# Side-chain changes in a minibinder against a Cytophagales DUF2147 protein

## The starting design

The starting design is a helical minibinder of 94 residues, modelled against a DUF2147 domain-containing protein from Cytophagales.

Target sequence: MKTLMLFLGLLLTSVSMNAQQSINGIWNTGQDNTTIEINSSTGKIHSSNNEKATIGKLIVKDLNKIDNAYKGKLYIIKKKRWVDVEFVPNGNSLTVTISKGWQSKTLMWNLVEKL

Starting binder sequence: DDEELDEEVKEDFEALFGKNAKPSPAFYEAAFKAAKEIIENGTDVTQYSIDQLENLLYLRSEILEKYKDDPEARERAREALRLIRRELRRKRAQ

Modelled complex:
């Protein structure tokens, strides 16, 4: 606002190189013994005890990596709707945050098999 | 019509987050901040997403309760809720 632009003309050249952790793999959701295979920008049902869960059904889409997270859409089978989702990997855990507007809730999926 | 929309919004929210789950403090803080901006500062409702407009409508009773002791502010709150419903319908039709 005032004398912000001093003679220095400072350039912020900090570049953050993130250690890129892929989330490709088979993940256990902890619900109905359902596992999800995430590959690149999509995720599909790999196995499930839920009679309404069709093997191969697309339930994660439009994944885009932003910093250390993956953001996209997740299909909630029981509610028959897509919601916003963020996946944050940490070792063999995947923190799964679903949201609608300003409200969210967080789940944890566990790695079954890295792909 | 308005009652039908209000109930639909409530049912959708509860289906995702649970009937008896209290919304988070962060949710209340963000939603009431937005409601205050609309009611008190006349902020344009078109800047909010469908999901955010639904969040505001979900809190309609709490918003009205906040202004219960100020009749002029309470009327502005009612008008704000009408604008929120109109904008929600407009965005859903796109």
């Amino acid at each position: 606002m005032k004398t912000l632009m001093l003679f220095l003309g400072l350039l912020l050249t900090s570049v953050s190189m993130n250690a890129q952790q892929s989330i490709n793999g088979i993940w256990n959701t902890g619900q109905d013994n359902t596992t999800i295979e995430i590959n690149s920008s999509t995720g599909k049902i790999h196995s499930s005890n839920n009679e309404k869960a069709t093997i191969g059904k697309l339930i994660v889409k439009d994944l885009n990596k932003i910093d250390n997270a993956y953001k996209g859409k997740l299909y909630i089978i029981k509610k028959k709707r897509w919601v916003d989702v963020e996946f944050v990997p940490n070792g063999n855990s995947l923190t799964v945050t679903i949201s609608k507007g300003w409200q969210s809730k967080t789940l944890m999926w566990n790695l079954v098999e890295k792909l | 019509d308005d009652e039908e929309l209000d109930e639909e919004v409530k049912e959708d929210f509860e289906a995702l987050f649970g009937k008896n789950a209290k919304p988070s403090p962060a949710f209340y803080e963000a939603a009431f901040k937005a409601a205050k901006e609309i009611i008190e500062n006349g902020t344009d409702v078109t800047q909010y997403s469908i999901d955010q407009l639904e969040n505001l409508l979900y809190l309609r009773s709490e918003i009205l309760e906040k202004y219960k002791d100020d009749p002029e502010a309470r009327e502005r709150a009612r008008e704000a809720l009408r604008l929120i419903r109109r904008e929600l319908r407009r965005k859903r039709a796109q």

The binder surrounds a target loop bearing Trp102, meeting that ring with Phe27, Ala30, Ala31 and Ala34 from helix 2, Tyr48 from a loop, and Gln52, Asn55 and Leu56 from helix 3. Binder helix 1 lies across the neighboring target strands, and acidic binder residues pair with the target's Arg81 and Lys100. All structures and outcomes here are computed, and none has been checked by experiment. Each step is compared with the working design, the best one up to that point.

## Step 1: A34I

A34I is predicted to be strongly destabilizing for binding. In helix 2, the binder's Ala34 rests against target Trp102, and with isoleucine the complex cannot be placed reliably. The larger, branched side chain may leave too little room for the ring. The change is dropped.

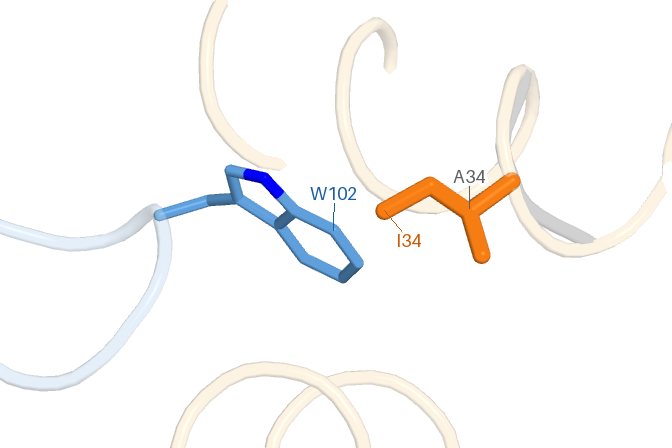
A34I, overlaid on the earlier design's pose beside target Trp102, with the old side chain gray, the new one orange and target residues blue. Here and below, any dashes link polar atoms that lie close in one sampled model; the description keeps to bonds found in a majority of the models.

## Step 2: L16A

With L16A, the binder is expected to hold the target about as firmly. Its Leu16, in helix 1, covers target Val83, Ile98 and Lys100 and makes a backbone hydrogen bond to Lys105. Alanine only grazes this surface, while binder Phe17 gains contact with target Ser99. The leucine's bulk appears dispensable, but the working design stays as it is.

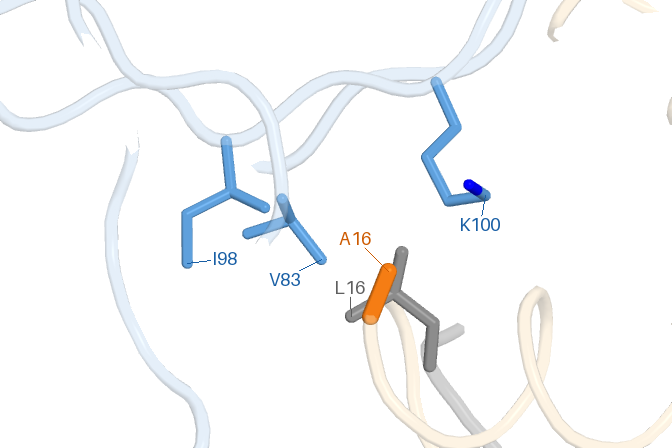
L16A with target Val83, Ile98 and Lys100.

## Step 3: F13R, K22H, A34L and L56M

Should the binder carry F13R, K22H, A34L and L56M, its predicted affinity falls sharply. Binder Phe13 and, faintly, Lys22 originally meet target Gln103, while Ala34 and Leu56 border Trp102. The variant has no dependable pose and is discarded. Enlarging position 34 echoes step 1, though no single change can be blamed.

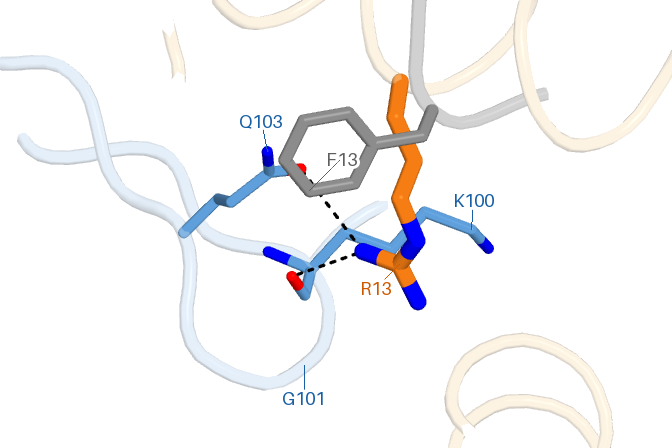
F13R with target Lys100, Gly101 and Gln103.

## Step 4: F17I and Q52L

F17I with Q52L compares far worse with the working design in predicted binding. The binder's Phe17 spans target Lys100, Gln103, Ser104 and Lys105, and its Gln52 lies against Trp102. No trustworthy arrangement emerges for the variant, which is dropped. Isoleucine may be a poor substitute for the broad ring, but the two effects are not separated.

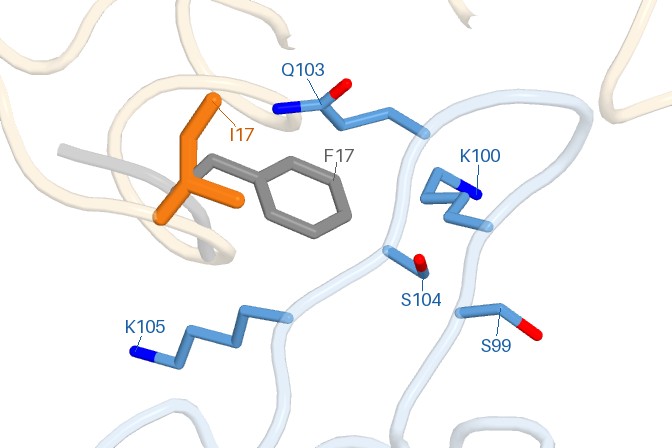
F17I, overlaid on the earlier design's pose, with target Ser99, Lys100, Gln103, Ser104 and Lys105.

## Step 5: D51A and L56V

Relative to the working design, D51A and L56V make the modelled interaction weaker. In binder helix 3, Ala51 still touches target Lys100 but loses the aspartate's salt bridge to it, along with an unfavorable approach to target Asp84. Val56 still meets Trp102. The lost charge pair or the shorter side chain at 56 could be responsible, and neither change is kept.

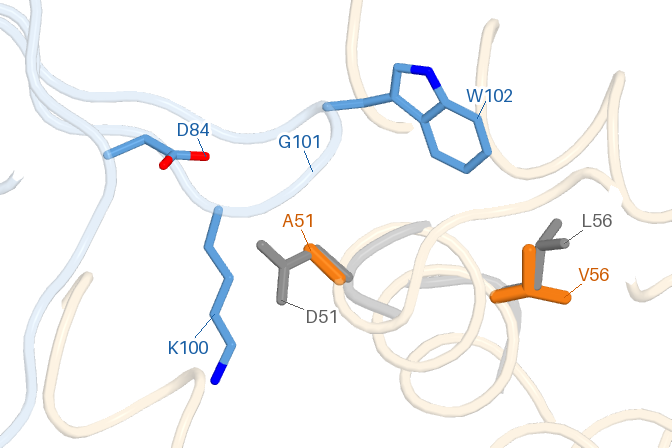
D51A and L56V with target Asp84, Lys100, Gly101 and Trp102.

## Step 6: A31L, D51Q, E54K and L56I

Together, A31L, D51Q, E54K and L56I are computed to destabilize binding severely. They remove the binder's acidic partners for target Lys100, put a positive charge in place of one, and reshape the surface facing Trp102. Repulsion and crowding are both plausible, but no reliable pose is available to distinguish them. The set is rejected.

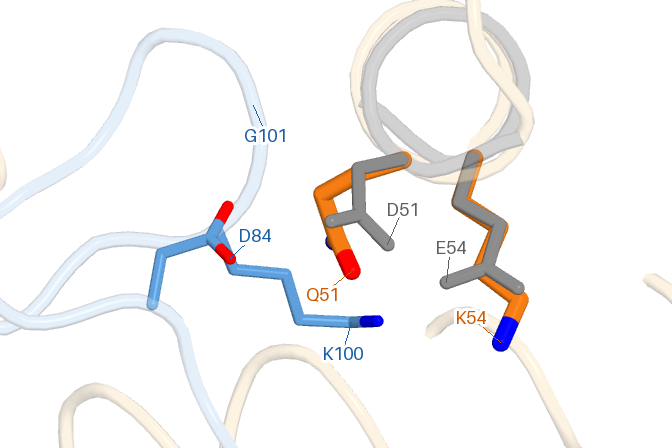
D51Q and E54K, overlaid on the earlier design's pose, with target Asp84, Lys100 and Gly101.

## Step 7: F27M and A30G

With F27M and A30G, the binder is predicted to hold the target more firmly. In helix 2, Met27 keeps the phenylalanine's contacts with target Trp102 and Gln103, while Gly30 only brushes the ring that alanine touched. A flexible side chain and a little extra space may let Trp102 settle better, although the contacts alone do not explain the gain. Both changes enter the working design.

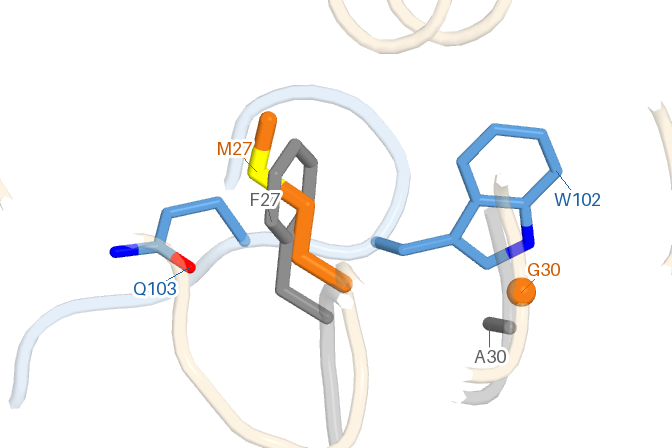
F27M and A30G with target Trp102 and Gln103.

## Step 8: F17M and N55D

If the binder carries F17M and N55D, its computed affinity falls. Of the target residues under Phe17, Met17 retains only Gln103. Binder Asp55 keeps the asparagine's hydrogen bond to the Trp102 backbone and trades the one to Lys100 for a salt bridge, which binder Asp51 loses. Reduced coverage at 17 is a plausible cause, though not isolated. The pair is not kept.

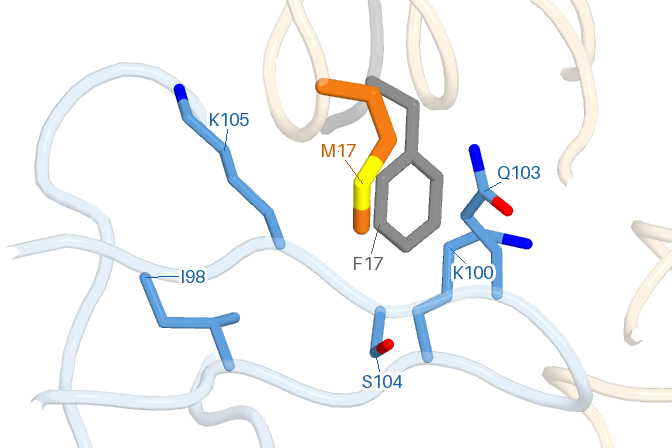
F17M with target Ile98, Lys100, Gln103, Ser104 and Lys105.

## Step 9: E54D

E54D is roughly equivalent to the working design in predicted binding. The shorter acid in binder helix 3 preserves the salt bridge to target Lys100 and also lies against that residue, suggesting that either length suits this flexible partner. Glu54 remains.

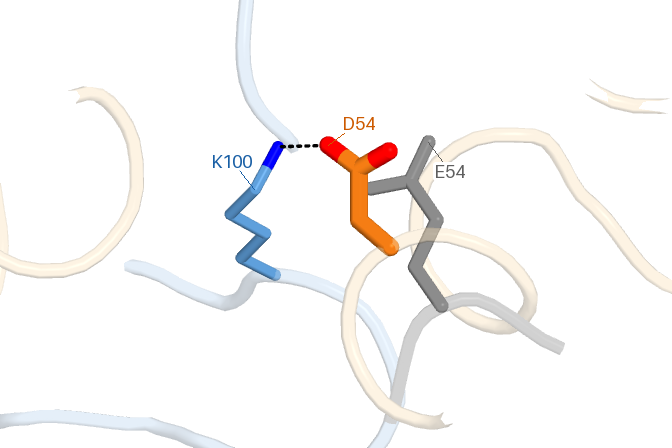
E54D with target Lys100.

## Step 10: D51N and L56Q

Against the working design, D51N and L56Q weaken the predicted interaction. Binder Asn51 replaces the salt bridge to target Lys100 with a hydrogen bond, and polar Gln56 scarcely reaches Trp102. New links from binder Glu8 to target Arg81 and binder Lys22 to target Gln103 apparently do not compensate. As in step 5, the two positions change together, and both revert.

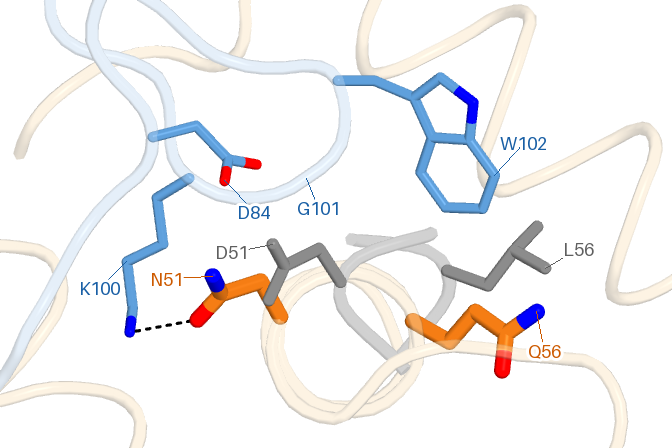
D51N and L56Q with target Asp84, Lys100, Gly101 and Trp102.

## Step 11: F13R, L16F, N55K and L56V

The combination of F13R, L16F, N55K and L56V is predicted to be highly destabilizing for binding. It enlarges binder residue 16, now against target Ile76, Val83, Ile98 and Lys100, and trims residue 56 beside Trp102. It also introduces positive charges at 13 and 55, which may suit the surroundings of target Lys100 poorly. The pose is too uncertain to confirm this, and the set is dropped.

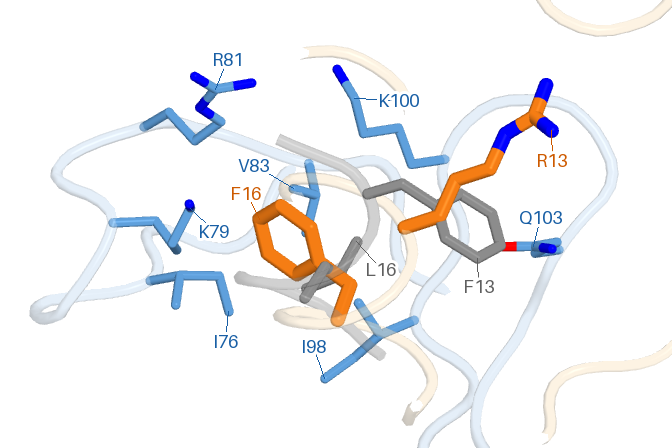
L16F and F13R with target Ile76, Lys79, Arg81, Val83, Ile98, Lys100 and Gln103.

## Step 12: F13W, L16V, A31V and N55D

With F13W, L16V, A31V and N55D, the modelled binder grips the target more firmly. Its Trp13 stays against target Gln103, Val16 withdraws to touch only Lys100, and Val31 meets Trp102. Asp55 keeps the hydrogen bond to the Trp102 backbone but loses the one to Lys100.

Binder Phe17 and Lys22 gain backbone hydrogen bonds to target Lys105 and Gln103, respectively, and binder Asp51 no longer sits close to target Asp84. The gain cannot be assigned to one change, and all four are carried forward.

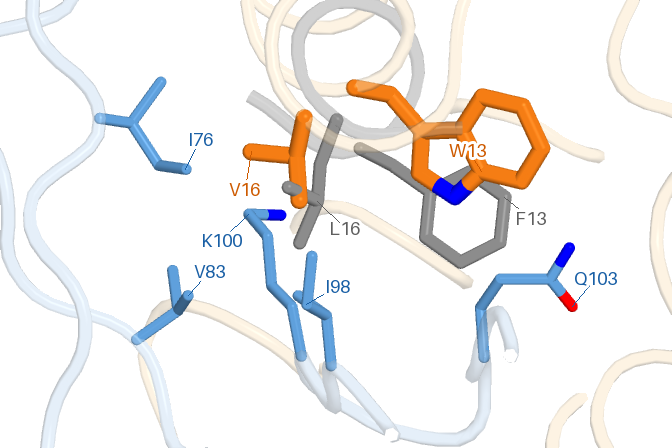
L16V and F13W with target Ile76, Val83, Ile98, Lys100 and Gln103.

## Step 13: D12F

Should the binder carry D12F, its expected affinity rises. In helix 1, Asp12 forms salt bridges with target Lys79 and Arg81, whereas Phe12 spreads over Ile76, Lys79, Arg81, Val83 and Lys100. Lysine and arginine have long nonpolar stems, so covering this patch may be worth more than exposed charge pairs. Target Lys100 also loses touch with binder Val16, and its salt bridge passes from binder Asp51 to Asp55. Phe12 joins the working design.

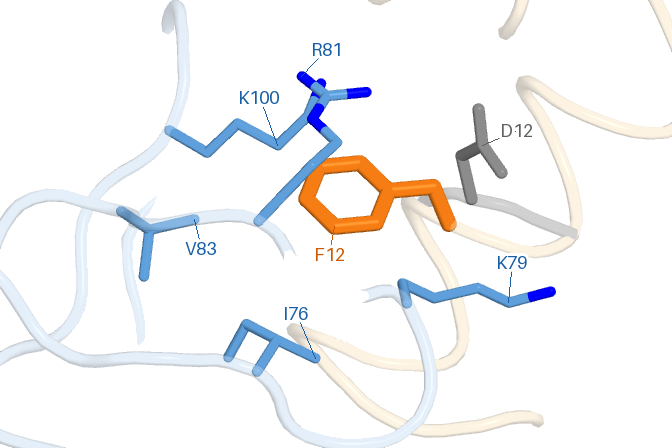
D12F with target Ile76, Lys79, Arg81, Val83 and Lys100.

## Step 14: S24E

S24E comes out about level with the working design in computed binding. This binder loop residue keeps its backbone hydrogen bond to target Gln103, while the serine's side-chain hydrogen bond gives way to simple contact. The backbone may supply most of what matters here. Ser24 stays.

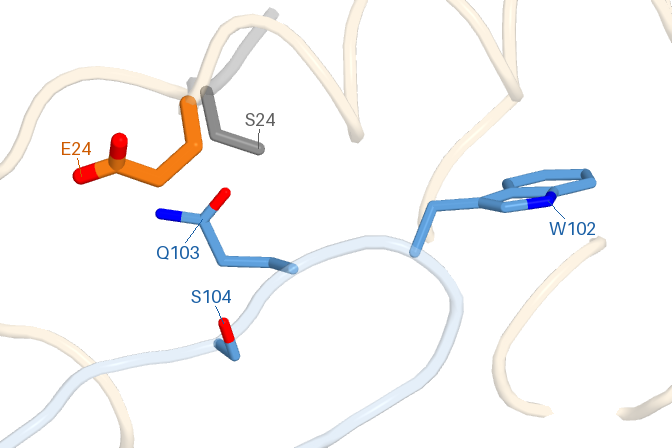
S24E with target Trp102, Gln103 and Ser104.

## Step 15: V16L

Relative to the working design, V16L makes the predicted interaction weaker. Binder Val16 touches target Ile76, and leucine extends to Val83, Ile98 and Lys100 as well. However, binder Phe12 loses Ile76, and binder Glu11 loses a salt bridge to target Lys79. Leucine may compete with Phe12 for the same patch, so wider contact need not help. Valine is retained.

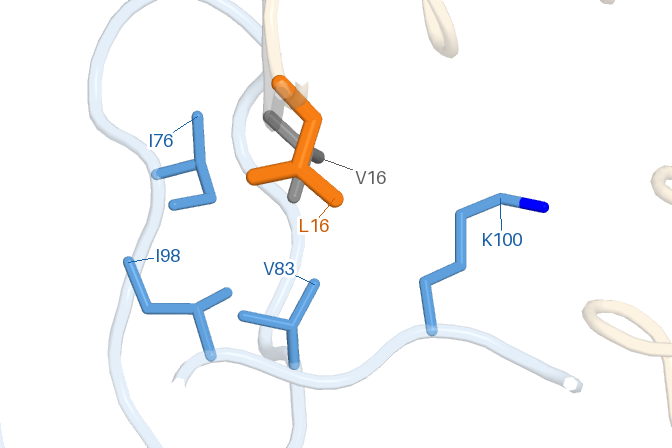
V16L with target Ile76, Val83, Ile98 and Lys100.

## Step 16: F17L

F17L is modelled as strongly destabilizing for binding. Binder Leu17 reaches target Gln103 and Lys105, with a backbone hydrogen bond to the latter, but gives up Lys100 and Ser104. Binder Phe12 also slips off target Ile76. This single change suggests that the flat ring supplies coverage a leucine cannot, in keeping with steps 4 and 8. Phe17 stays.

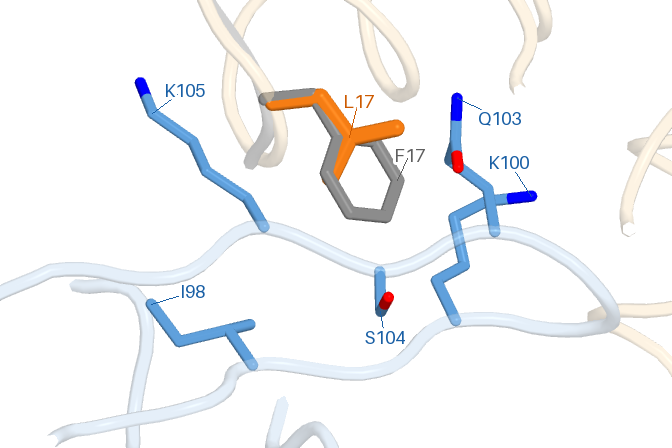
F17L with target Ile98, Lys100, Gln103, Ser104 and Lys105.

## Step 17: F12E, F17L, Q52E and L56F

With F12E, F17L, Q52E and L56F, the binder is predicted to hold the target far less firmly. Its Glu12 exchanges broad coverage for a salt bridge to target Arg81, and Leu17 meets only Gln103 and Ser104. Glu52 stays against target Trp102, and Phe56 engages it more than leucine did. Since F17L alone gives a large predicted loss, the other changes cannot be judged individually. None is kept.

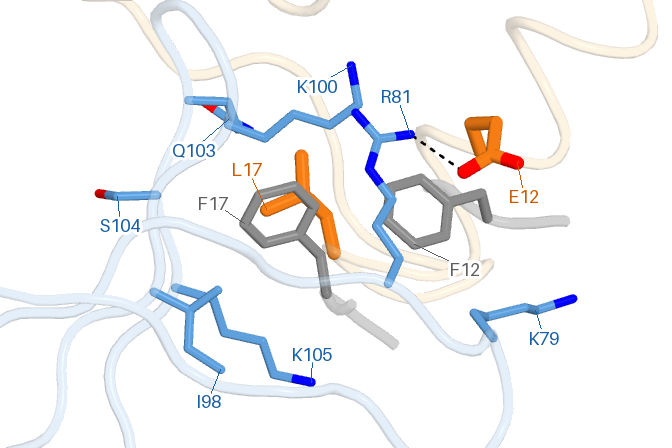
F17L and F12E with target Lys79, Arg81, Ile98, Lys100, Gln103, Ser104 and Lys105.

## The final design

The best design overall comes from step 13 and carries D12F, F13W, L16V, F27M, A30G, A31V and N55D. Its predicted binding is far better than that of the start, and its interface is modelled with confidence.

Final binder sequence: DDEELDEEVKEFWEAVFGKNAKPSPAMYEGVFKAAKEIIENGTDVTQYSIDQLEDLLYLRSEILEKYKDDPEARERAREALRLIRRELRRKRAQ

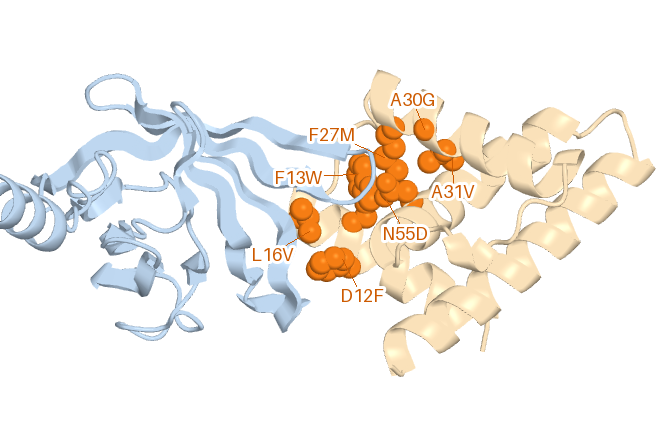
The final complex, with the target pale blue, the binder pale orange and side chains that differ from the start as orange spheres.

## What the target wants from a binder

The predictions favor aromatic rings at binder positions 12 and 17, both supported by single changes. Phe12 covers the target patch around Ile76 and Val83, and Phe17 spans Lys100 and Gln103 to Lys105. Beside Phe12, position 16 does better with valine than with leucine.

Around target Trp102, the favored lining is Met27, Gly30, Val31 and a small Ala34, with Gln52 alongside and Asp55 bonding to the target backbone. Target Gln103 is met by binder Trp13 and by backbone hydrogen bonds from loop positions 22 and 24. The changes at 13, 27, 30, 31 and 55 are supported only in combination.

The models also favor acids at binder positions 11, 51, 54 and 55, facing target Lys79, Arg81 and Lys100, with either aspartate or glutamate serving at 54. The clearest things to avoid are bulk at 34 and an aliphatic side chain at 17. Neutralizing Asp51, replacing Leu56 and adding positive charge at 13, 54 or 55 also warrant caution, though each appears only alongside other changes.